Engineer: An exposed phenylalanine stands out on this helical face of ferredoxin, our target. Its sequence is: MVNKIWFKKWRTEMDFKKYENCIEACHVCAAYCDKCATECLKEDNVKMMAECIRLNMQCAQICRLAASFMAQESEFAHEICRLCADICKKCGDECAKHDAPHCQECAQACHRCAEECAAMAS

The starting minibinder is: QKLTAETLFEIFKPKLLPEKREEMKKIAEEEKRNKGGPISTETALRMLDVRMENQQEMFERLLKA

How do the two meet?

Analyst: That phenylalanine is the target's F76, and the binder's Q1, L3, T7 and I11 gather around it. The binder's third helix lies across target residues Q58, Q61, L83 and I87, with salt bridges to R54 and K90 at the edges. The structures and outcomes here are all model predictions, with no experimental test behind them.

Engineer: The first change to the binder is R51N, in the third helix. The arginine hydrogen-bonds to the target's Q61.

Analyst: That gives a predicted loss. Asparagine keeps the bond, but the binder's I11 loses touch with target F76, and its F12 with target L65. The shorter side chain may let the first helix settle differently. The starting design remains the current lead.

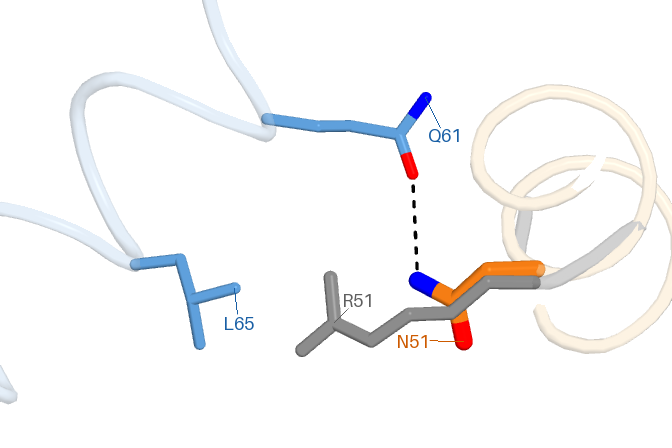
R51N is shown near Q61 and L65, with the old side chain gray, the new one orange and the target's residues blue. Each close-up shows one of several predicted models, with close polar atoms joined by dashes; the discussion ignores those that don't recur across predictions.

Engineer: What about L45F? This third-helix leucine rests against the target's Q58 and I87, and its backbone hydrogen-bonds to Q58.

Analyst: The modelled interface deteriorates sharply, and the variant is dropped. No reliable bound arrangement emerges. A rigid aromatic ring is probably too bulky for the space that leucine fills.

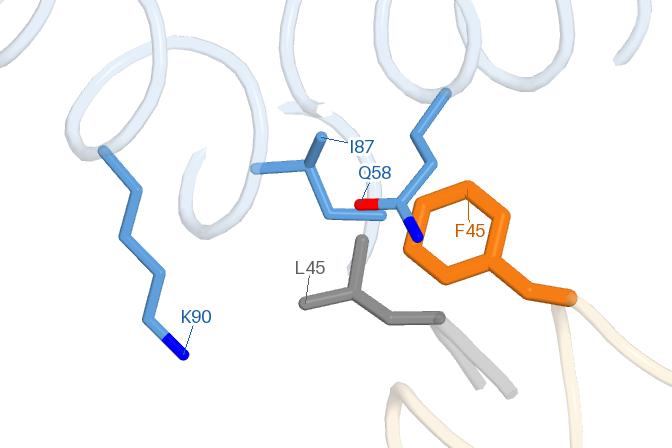
L45F is shown with target residues Q58, I87 and K90.

Engineer: And R51H, replacing the arginine that bonds to target Q61 with a ring?

Analyst: It is predicted to impair binding, so arginine stays. Histidine also bonds to Q61, yet the binder's F12 again comes away from target L65. The hydrogen bond alone apparently doesn't account for what arginine contributes, and its length or charge may matter too.

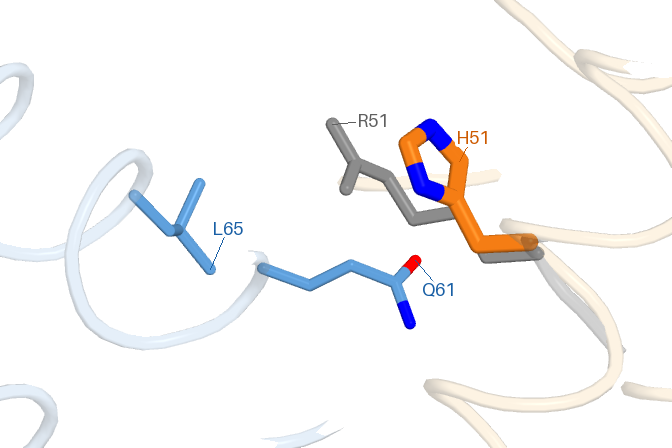
R51H is shown beside the target's Q61 and L65.

Engineer: L3I is in the binder's opening loop, where leucine nestles against target F76, E79 and I80.

Analyst: The result is a large predicted loss, and the current lead is unchanged. The variant cannot be placed on the target with any certainty. Isoleucine is just as large and greasy as leucine, but it branches next to the backbone, which may suit this spot poorly.

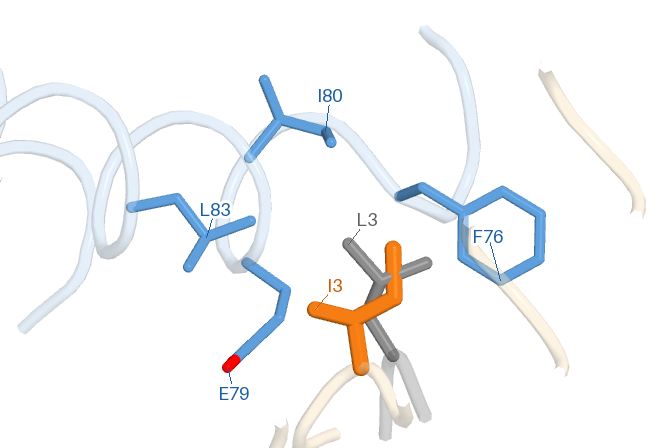
L3I appears with target residues F76, E79, I80 and L83.

Engineer: F59H alters a third-helix residue that makes no lasting contact with the target. What happens?

Analyst: The modelled interface improves, and this variant becomes the current lead. Histidine doesn't engage the target either, so contacts don't explain the gain. A more polar ring might suit that part of the binder's own surface.

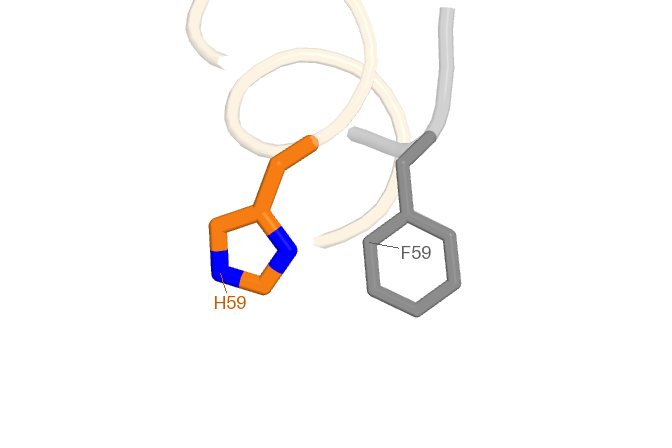
F59H is shown with no target residue close enough to draw.

Engineer: Now L8F, in the first helix. The leucine only grazes the target's I80.

Analyst: It is predicted to be harmless, with no clear benefit, and is not adopted here. The phenylalanine reaches a hydrophobic patch formed by target I62, L65, I80 and L83. That is a sensible chemical match, but the added contact doesn't translate into a better prediction in this design.

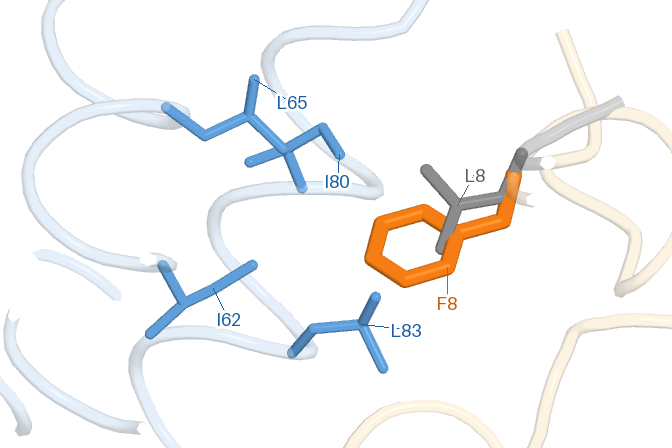
L8F is shown among target residues I62, L65, I80 and L83.

Engineer: How does E57L fare? The binder's glutamate is in the third helix and has no consistent partner on the target.

Analyst: It is expected to enhance affinity, and it joins F59H in the current lead. Leucine has no consistent partner there either, so the cause is unclear. It favors helices and removes a charge, and might steady the binder's fold.

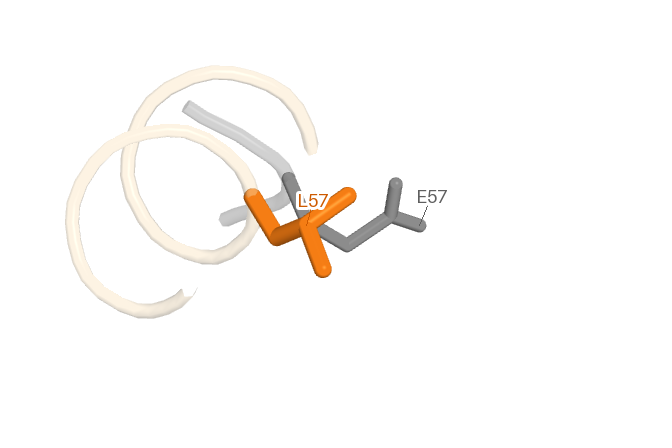
E57L is shown with no target residue within drawing range.

Engineer: The next variant combines L3T, L48M and R51Y. In the current lead, L3 lies against target F76, E79 and I80. In the third helix, L48 touches target Q61 and bonds to it through the backbone, while R51 bonds to Q61 and leans on L65.

Analyst: Together they are predicted to be very harmful, and none is kept. There is no dependable model of the complex. Threonine branches near the backbone as isoleucine does, making L3T a suspect, but the blame can't be assigned to any one change.

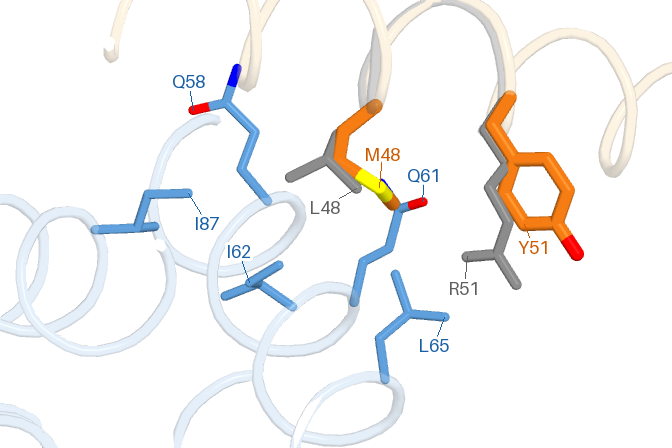
L48M and R51Y are laid onto the earlier design's pose, near target Q58, Q61, I62, L65 and I87.

Engineer: What does R51N do now that the lead carries F59H and E57L? Here the arginine contacts both Q61 and L65 on the target.

Analyst: Again there is a predicted loss, and the current lead stands. Asparagine holds the bond to Q61, and the binder's L48 picks up target Q58, but neither position 51 nor the binder's F12 reaches L65 any longer. Leaving that hydrophobic side chain less covered is a plausible cost.

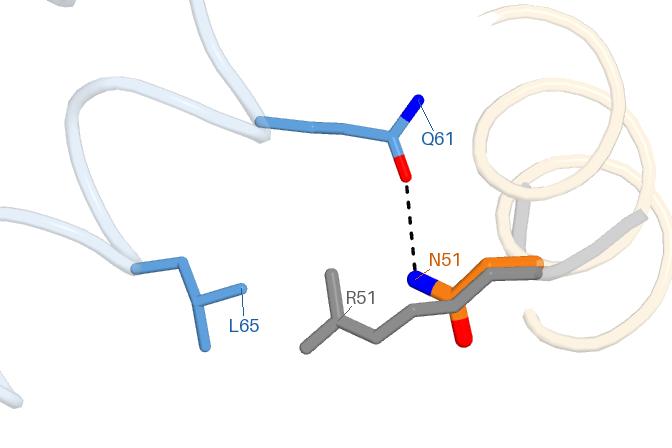
R51N is shown next to target residues Q61 and L65.

Engineer: Then D49W, in the third helix. The aspartate hydrogen-bonds to target Q58, and in the starting design it also pairs with target R54.

Analyst: This is expected to reduce affinity greatly, so aspartate stays. The variant finds no convincing position on the target. Tryptophan puts a large, uncharged ring system at a polar edge, where a small acid probably fits much better.

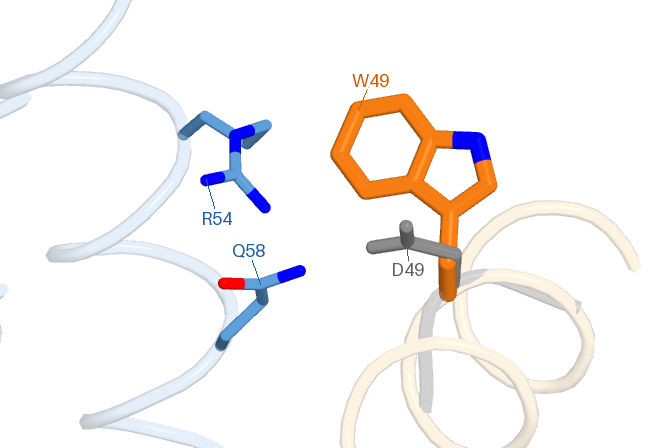
D49W is laid onto the earlier design's pose, beside target R54 and Q58.

Engineer: L3V shortens the loop leucine that sits against the target's F76, E79 and I80. How does that go?

Analyst: The modelled interface deteriorates badly, and leucine is retained. Valine touches those same residues, and the binder's L45 and L48 even add contacts with target Q58, so the list of partners doesn't explain it. Valine and isoleucine both branch near the backbone, which suggests that leucine's particular shape matters.

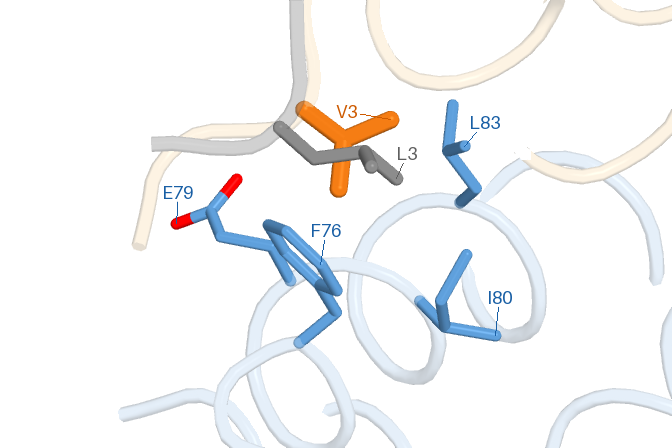
L3V is shown with the target's F76, E79, I80 and L83.

Engineer: Consider K2A, L48A and R51T together. K2, in the opening loop, just brushes target F76 and E79. L48 and R51 both engage target Q61, and R51 also touches L65.

Analyst: The combination is predicted to impair binding severely and is discarded. No trustworthy complex is obtained. Shrinking both L48 and R51 probably removes much of the packing around Q61, although the individual effects can't be separated.

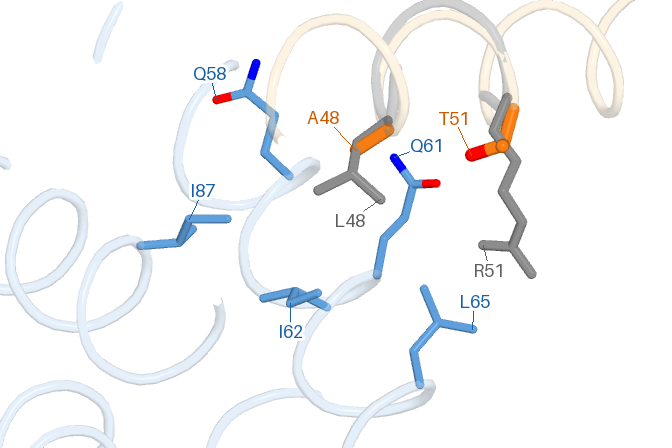
L48A and R51T are laid onto the earlier design's pose, with target Q58, Q61, I62, L65 and I87.

Engineer: What about S40T, R51N and K64A? S40, in the loop before the third helix, skims target L83. R51 meets target Q61 and L65, and K64, near the binder's end, has no stable contact.

Analyst: This set is predicted to be harmful, leaving the current lead in place. T40 still only skims L83, and A64 stays clear of the target. The rest resembles R51N alone: the Q61 bond survives, binder L48 gains target Q58, and positions 12 and 51 both lose L65. The other changes evidently don't make up for that.

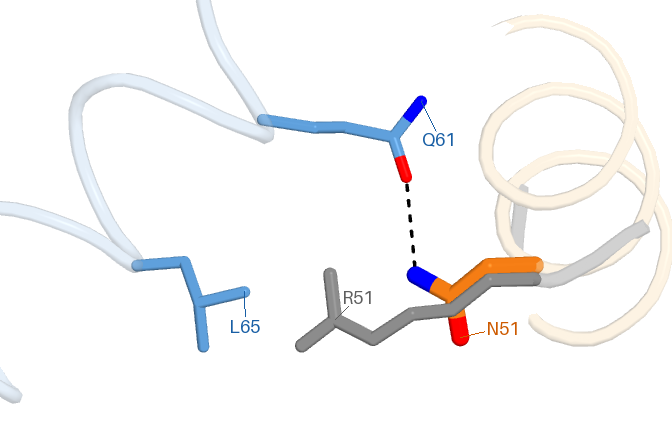
R51N from this variant is shown near the target's Q61 and L65.

Engineer: And L8F with S40T and R51N? L8 lightly touches target I80, S40 lightly touches L83, and R51 contacts Q61 and L65.

Analyst: That brings a predicted gain, and all three enter the current lead. F8 settles against target I62, L65, I80 and L83, while T40 remains marginal and N51 keeps the Q61 bond. The binder's F12 still loses L65, but its I11 now reaches it. Binder L48 gains contact with target Q58, and the backbone of L45 regains its bond there.

Possibly F8 and I11 supply the cover for L65 that is lost with the arginine. Still, L8F alone is neutral in an earlier lead and R51N alone is a predicted loss, so the credit belongs to the combination.

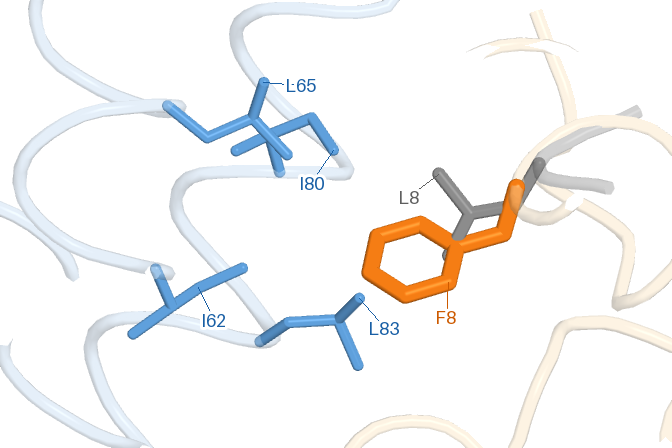
L8F from this variant is shown with target I62, L65, I80 and L83.

Engineer: R21Q is in the binder's second helix, where the arginine has no regular contact with the target.

Analyst: It is expected to reduce affinity and is not carried forward. Glutamine makes no regular contact either, so the interface offers no explanation. The arginine may support the binder's own fold.

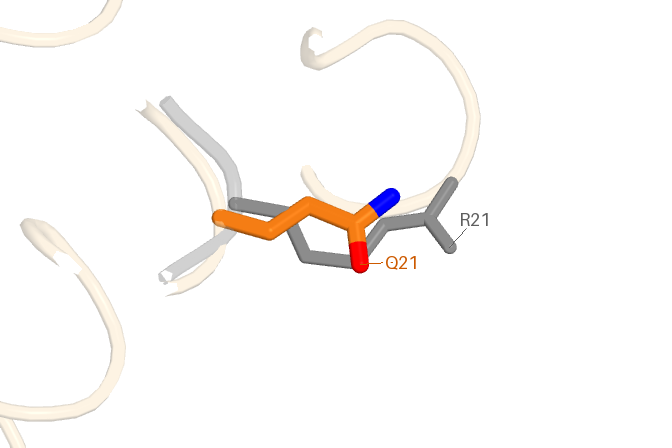
R21Q is shown with no target residue near enough to draw.

Engineer: How about K2E, E31F and K64S? K2 now only grazes target F76. Neither E31, in the second helix, nor K64 holds on to the target.

Analyst: The modelled interface deteriorates, so the current lead stays. E2 still grazes F76, and the other new residues find no lasting partners. An acid near the target's E75 and E79, or an exposed phenylalanine, could be unfavorable, but the contacts don't identify a cause.

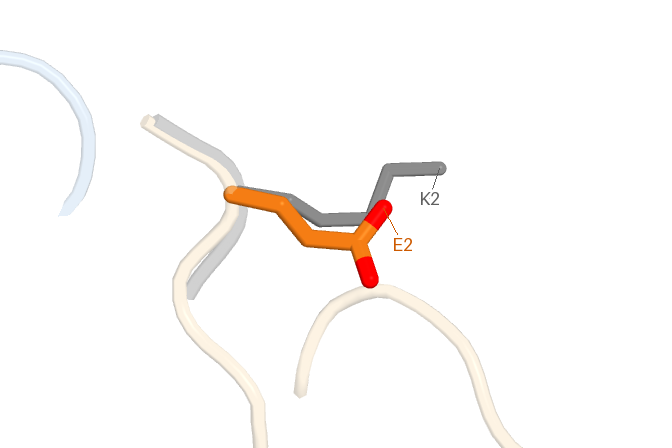
K2E is shown with no target residue close enough to be drawn.

Engineer: And K15Y? This first-helix lysine makes no sustained contact with the target.

Analyst: The outcome is a predicted loss, and lysine is kept. Tyrosine gains no sustained contact, so any effect is probably indirect, perhaps from replacing a flexible surface charge with an aromatic ring.

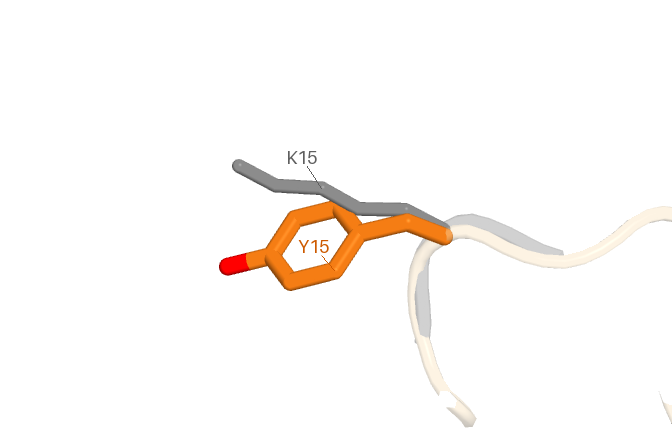
K15Y is shown with no target residue in drawing range.

Engineer: Which design comes out best overall?

Analyst: The one carrying L8F, S40T, R51N, E57L and F59H. It shows a large predicted gain over the start, and its interface is modelled with confidence. Its sequence is: QKLTAETFFEIFKPKLLPEKREEMKKIAEEEKRNKGGPITTETALRMLDVNMENQQLMHERLLKA

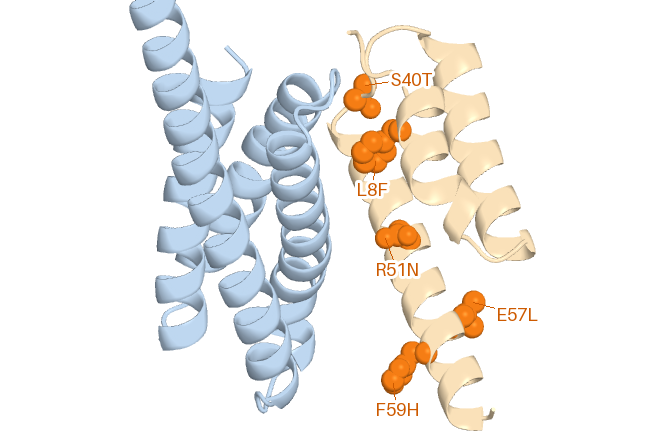
The whole final complex is shown with the target pale blue, the binder pale orange and the side chains that differ from the start as orange spheres.

Engineer: So what does this target want from a binder?

Analyst: The predictions favor leucine at binder position 3, against target F76, E79 and I80, and leucine at 45, against Q58 and I87. They favor a small acid at 49, facing target R54 and Q58. The binder's L48 lies along target Q58 and Q61, and is changed only in combinations that fare badly. Position 51 bonds to Q61: arginine is preferred among the single changes, while asparagine does well alongside F8 and T40, with F8 covering the target's hydrophobic patch of I62, L65, I80 and L83.

The binder's I39, T41 and E42 pair with target R82, D86 and K90, respectively, though no variant probes them. Away from the interface, the predictions prefer L57 and H59 in the binder, and keeping K15 and R21. They argue against side chains that branch near the backbone at position 3, bulky aromatics at 45 or 49, and shortening R51 on its own.